# Designing a minibinder against an HxlR-family regulator

The site on this HxlR-family transcriptional regulator from Actinomycetes posed a mixed chemical problem. Arginines, a lysine and a glutamate lay beside aromatic side chains and a proline-rich loop. A binder had to pair charges and cover nonpolar surface with the same few helices.

Target sequence: MVPMEGVSQVGAERPQLAVRVLDQQCPRAVFDRVTNRWAVLIFDALSDGPRRFSELTAEVSGISEKMLAQNLRILVRAGLIERCVAPTVPPQVTYSLTTLGSDLTATLHLLVDWVDDHIEPMAQARDRYDAAAS

Starting binder, 80 residues: PSVIDVIDDIIAIFEGVSSPEEFQAARQKHKEDIGDLFEYAEEIAEKNAERLEDLMEAGKNDKEALIELLRLMKEVLESQ

All structures were generated by a model, and all effects on binding were predicted by scoring them, with nothing measured. Each round mutated the best design so far, called the reference, and was compared with it.

## The rim of the interface

Round 1, S2Q/V6I, was less likely to bind, by the model. In the reference, the binder's S2, just ahead of helix 1, had grazed the target's V89, and V6 on that helix had rested against P90. Both replacements were larger and may have crowded the target loop, but the variant could not be placed reliably enough to tell.

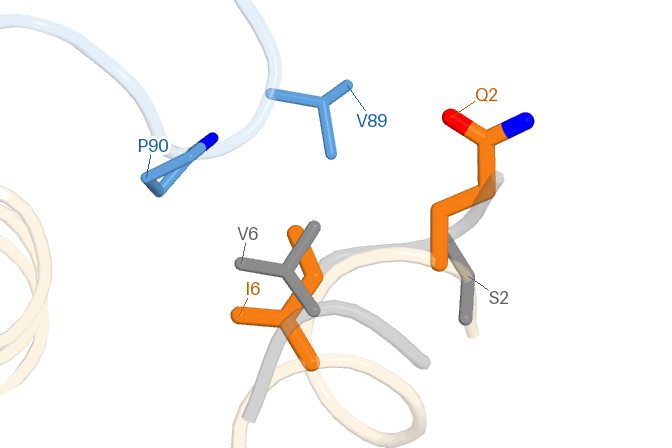
S2Q and V6I are shown by the target's V89 and P90, with old side chains in gray, new ones in orange and target residues in blue. These views use one predicted model apiece and draw its polar contacts as dashes; the description keeps to bonds found in a majority of the models.

Round 2 introduced Y40D/E57L and was inferior by the score. Y40 on binder helix 2 had covered the target's P91, while E57 on helix 3 had hydrogen-bonded to the backbone of target E65. Aspartate offers little surface to a proline, and leucine has no hydrogen-bonding side chain. Either loss could have mattered, and the new pose was uncertain.

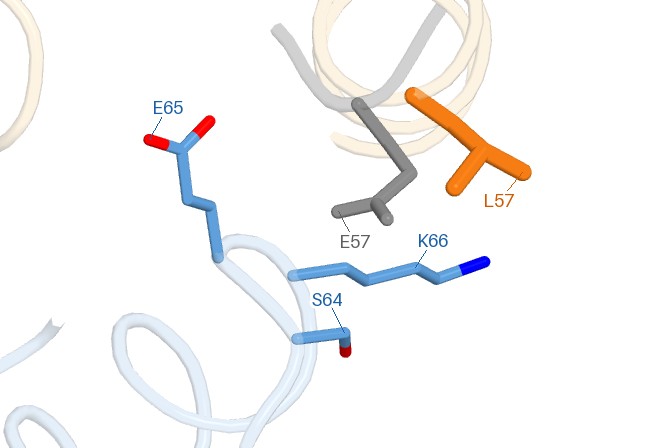
E57L is laid onto the earlier design's pose, near target S64, E65 and K66.

E32K, in round 3, was expected to be a weaker binder. E32 on helix 2 had lain against the target's R52 in a salt bridge. No dependable pose emerged for the lysine variant, but the likely cost was replacing an attraction with two neighboring positive charges.

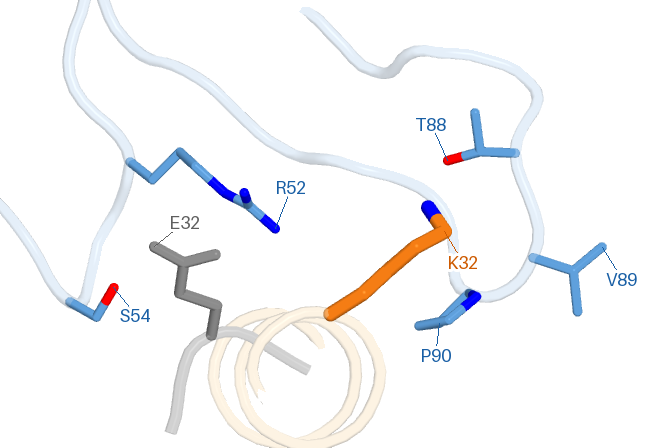
E32K is overlaid on the earlier pose, with target R52, S54, T88, V89 and P90.

## Around the target's F53 and E65

With M56F, round 4 was inferior by the score. The methionine on binder helix 3 had packed against the target's E65. A rigid ring may have fitted less well than that flexible nonpolar chain, although the variant's position was too uncertain to confirm this.

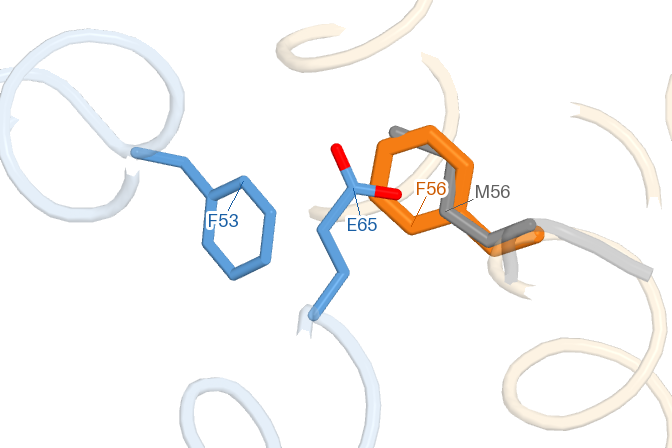
M56F is shown with target F53 and E65.

Round 5 tested F38H, which the model rated less likely to bind. F38 on helix 2 had sat on the target's F53 and A69, a nonpolar patch well suited to a phenyl ring. The smaller, more polar histidine presumably covered it less well, though no convincing complex was predicted.

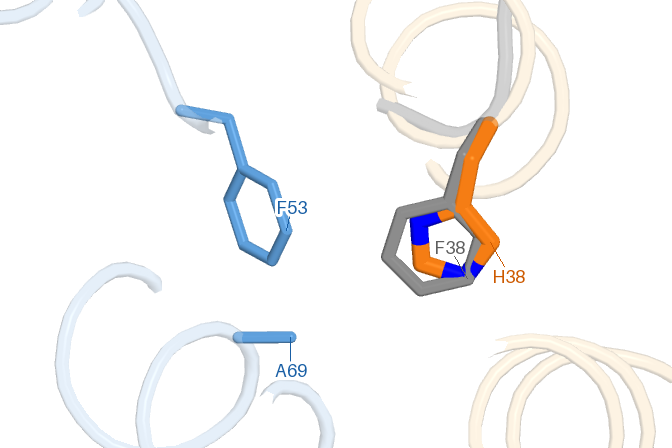
H38 from F38H is laid onto the earlier pose beside target F53 and A69.

R27I/M56Q, in round 6, was expected to bind more weakly. Both original residues had met the target's E65, R27 through a salt bridge from helix 2 and M56 through packing. Isoleucine removed the positive charge and glutamine made the packing side chain polar. Without a settled pose, the two effects could not be separated.

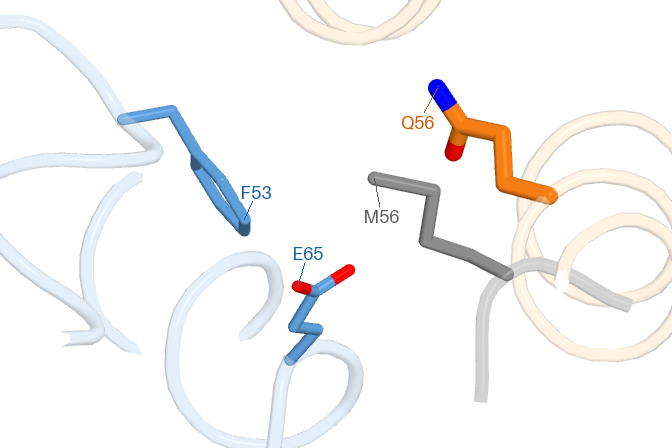
M56Q appears next to target F53 and E65.

In round 7, D33N/E39Y was inferior by the score. On helix 2, D33 had touched the target's P90. E39 had nestled among target F53, V93 and Y95, hydrogen-bonding to Y95 and making a backbone-mediated hydrogen bond with R83. Tyrosine may have been too bulky for that space, but the placement was unreliable and D33N could have contributed. After this round the starting design was still the reference.

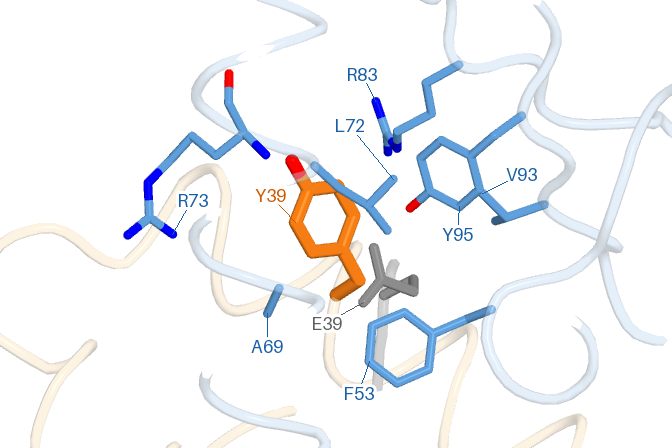
E39Y is shown among target F53, A69, L72, R73, R83, V93 and Y95.

## The target's R52 and the proline loop

Round 8, S2T/E32D, was far more likely to bind, by the model, and became the reference. T2 brushed the target's V89 as lightly as serine had. D32 kept the packing and salt bridge with target R52 and added a hydrogen bond to S54. The shorter side chain apparently positioned its carboxylate to serve both partners. That was the visible difference, but neither mutation was tested alone.

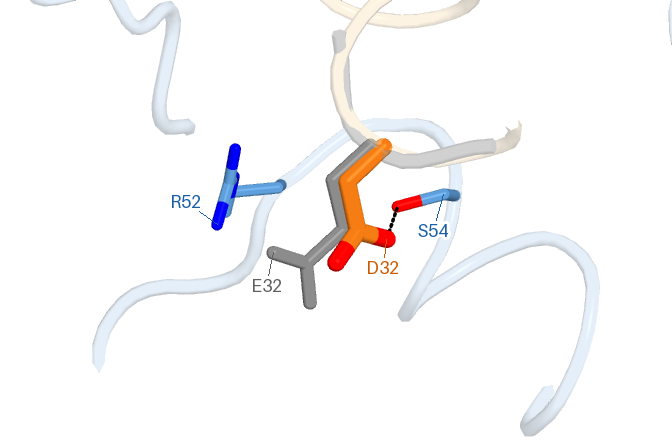
E32D is shown with target R52 and S54.

D32N/D62S made round 9 far inferior by the score. N32 still lay against the target's R52 and hydrogen-bonded to S54, but the neutral amide formed no salt bridge. Position 62, in a binder loop, had no lasting contact with the target in either form. The lost charge pair was the likelier cause, consistent with E32K, though an indirect effect of D62S remained possible.

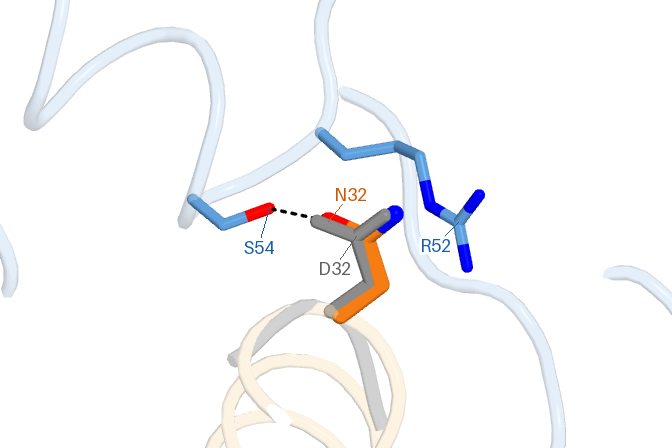
D32N appears alongside target R52 and S54.

Round 10 combined V6I/L37M and was expected to be a much weaker binder. I6 reached the target's V89 as well as P90, and M37 on helix 2 packed on P90 as leucine had. Elsewhere, binder V3 gained contact with P90 and E57 with target K66, while E39 traded its backbone hydrogen bond with R83 for a salt bridge. These contacts did not readily explain so large a drop.

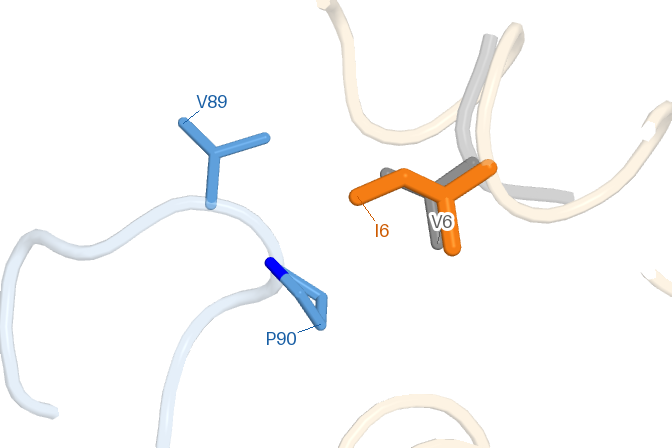
V6I is shown against target V89 and P90.

For V3F/D54P, in round 11, the model found binding far less likely. V3 on helix 1 had packed on the target's P91, and D54 on helix 3 had formed a salt bridge with K66. Proline removed that charge and could have distorted the helix, while phenylalanine may have crowded the target loop. The variant had no trustworthy pose to distinguish these explanations.

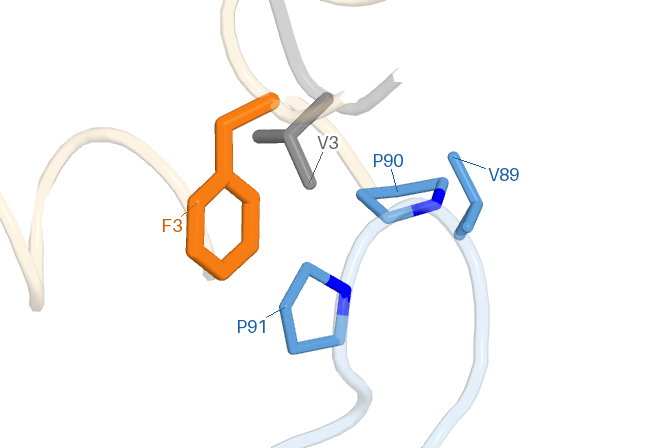
V3F is drawn with target V89, P90 and P91.

L37T alone, in round 12, was far inferior by the score. Leucine had supplied a nonpolar surface for the target's P90. Threonine is shorter, more polar and less favorable in a helix, so it could have weakened that contact or the binder's own fold. The model could not place the variant with confidence.

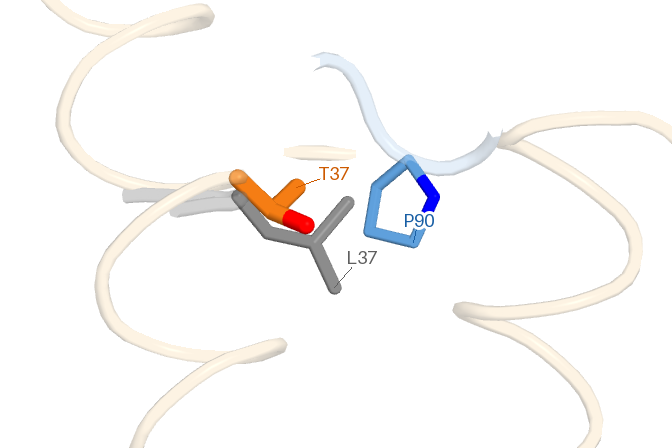
L37T is shown near target P90.

## The charged face of helix 2

Round 13, E43D, was about level by the score and was not kept. In the reference, the binder's E43 had packed against the target's R83 without a salt bridge. D43 retained the packing and formed one. The added charge pair brought no predicted benefit, perhaps because water competed for it.

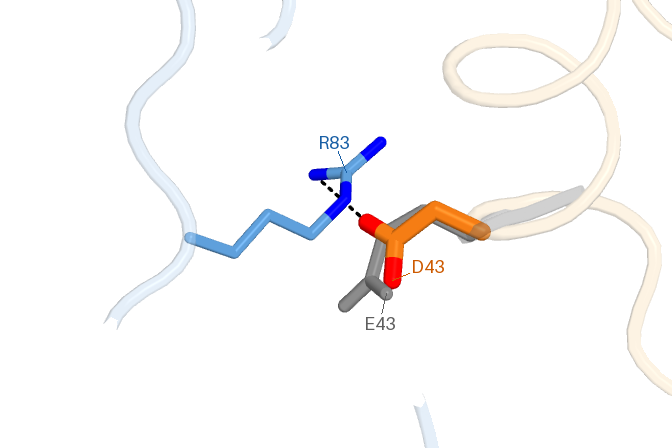
E43D appears beside target R83.

D32Y/E53L, in round 14, was expected to bind far more weakly. Tyrosine removed the carboxylate that had engaged the target's R52 and S54. E53 on helix 3 had packed on target A69, hydrogen-bonded to Q70 and paired with R73, and leucine could offer only packing. No reliable pose resulted, but both arginines had plausibly lost an acidic partner.

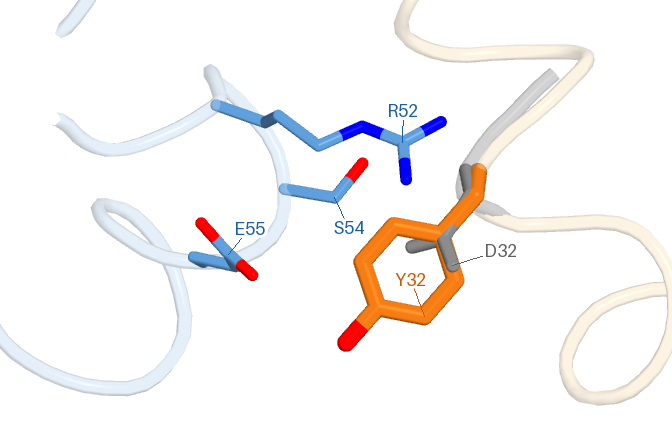
D32Y is shown with target R52, S54 and E55.

In round 15, D36E/E42L was much less likely to bind, by the model. On helix 2, D36 had paired with the target's R52, packed on Q92 and hydrogen-bonded to the backbone of V93. E42 had formed a salt bridge with R73. Glutamate kept the charge at 36 but may have overshot its partners, and leucine removed the charge at 42. The pose was in doubt, and neither mutation was isolated.

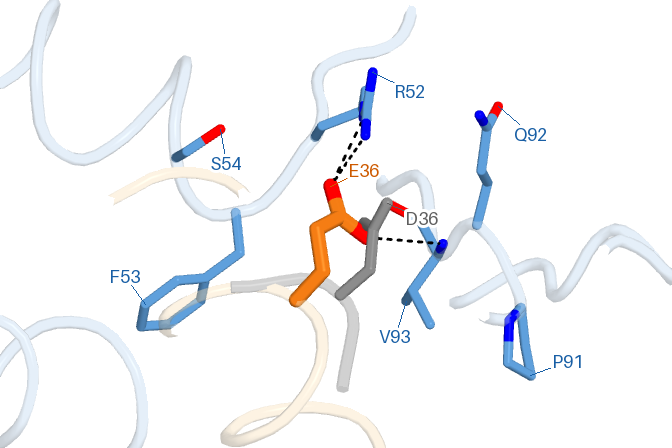
D36E is drawn among target R52, F53, S54, P91, Q92 and V93.

## The proline loop and the aromatic patch

V3T, in round 16, was superior by the score and became the reference. Valine had touched the target's P91, whereas threonine packed on both P90 and P91. Threonine has nearly the same branched shape and may have sat more snugly against the loop. Its hydroxyl made no identified hydrogen bond to the target.

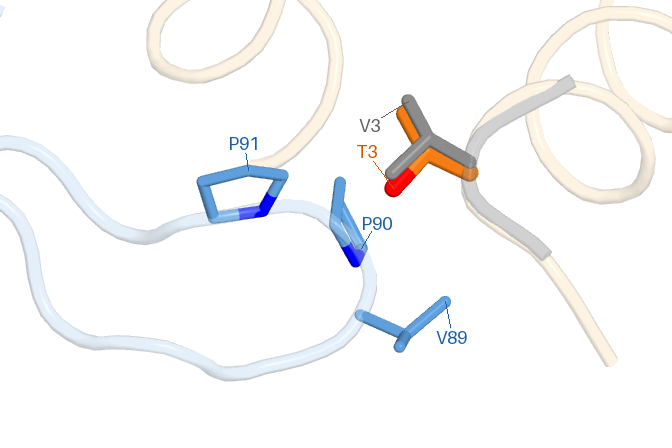
V3T is shown by target V89, P90 and P91.

Round 17, E39Q/A41T, was expected to be a stronger binder and was carried forward. Q39 preserved the packing on target F53, V93 and Y95 and the hydrogen bonds with R83 and Y95. Position 41 on helix 2 made no persistent target contact before or after, while binder K31 regained a contact with S54 seen in the starting design. A neutral amide may have been easier to bury than a carboxylate of similar size, though A41T could also have helped indirectly.

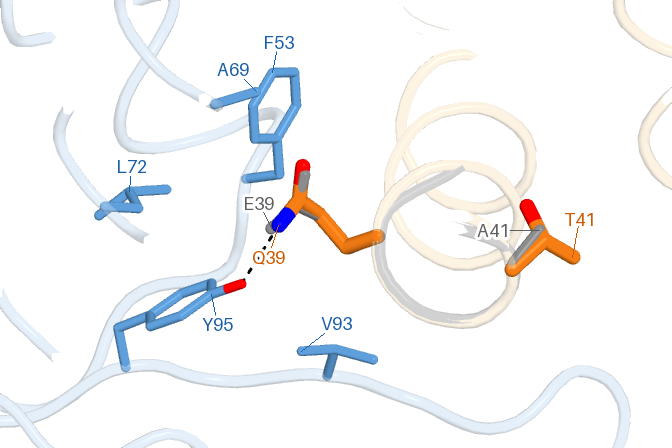
E39Q and A41T are shown with target F53, A69, L72, V93 and Y95.

## What the site favored

The best design overall carried S2T/V3T/E32D/E39Q/A41T. It was far superior to the start by the score, and its interface was predicted with confidence.

Final sequence: PTTIDVIDDIIAIFEGVSSPEEFQAARQKHKDDIGDLFQYTEEIAEKNAERLEDLMEAGKNDKEALIELLRLMKEVLESQ

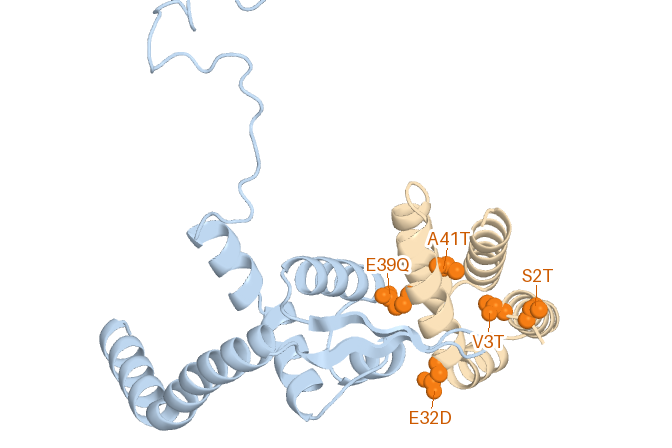
The whole final complex has the target in pale blue, the binder in pale orange and the side chains that differ from the start as orange spheres.

The predictions favored acidic partners for the target's basic residues: binder D32 and D36 for R52, E42 and E53 for R73, and D54 for K66. The evidence was clearest at 32, where aspartate also reached S54. The other acids were changed only in paired mutations. Opposite R83, position 43 accepted either acid.

On the nonpolar surfaces, the model preferred binder F38 over the target's F53 and A69, with a medium-sized hydrogen-bonding residue, Q39, beside Y95. Binder T3, V6, L37 and Y40 covered the P90 and P91 loop, while R27, M56 and E57 met target E65.

The predictions argued against a positive or neutral residue at 32, polar replacements at 37 and 38, and a ring at 56. With less certainty, they also disfavored extra bulk at 3, 6 and 39 and proline in helix 3. The mutations that were kept all changed side-chain size only modestly and left the existing contacts in place.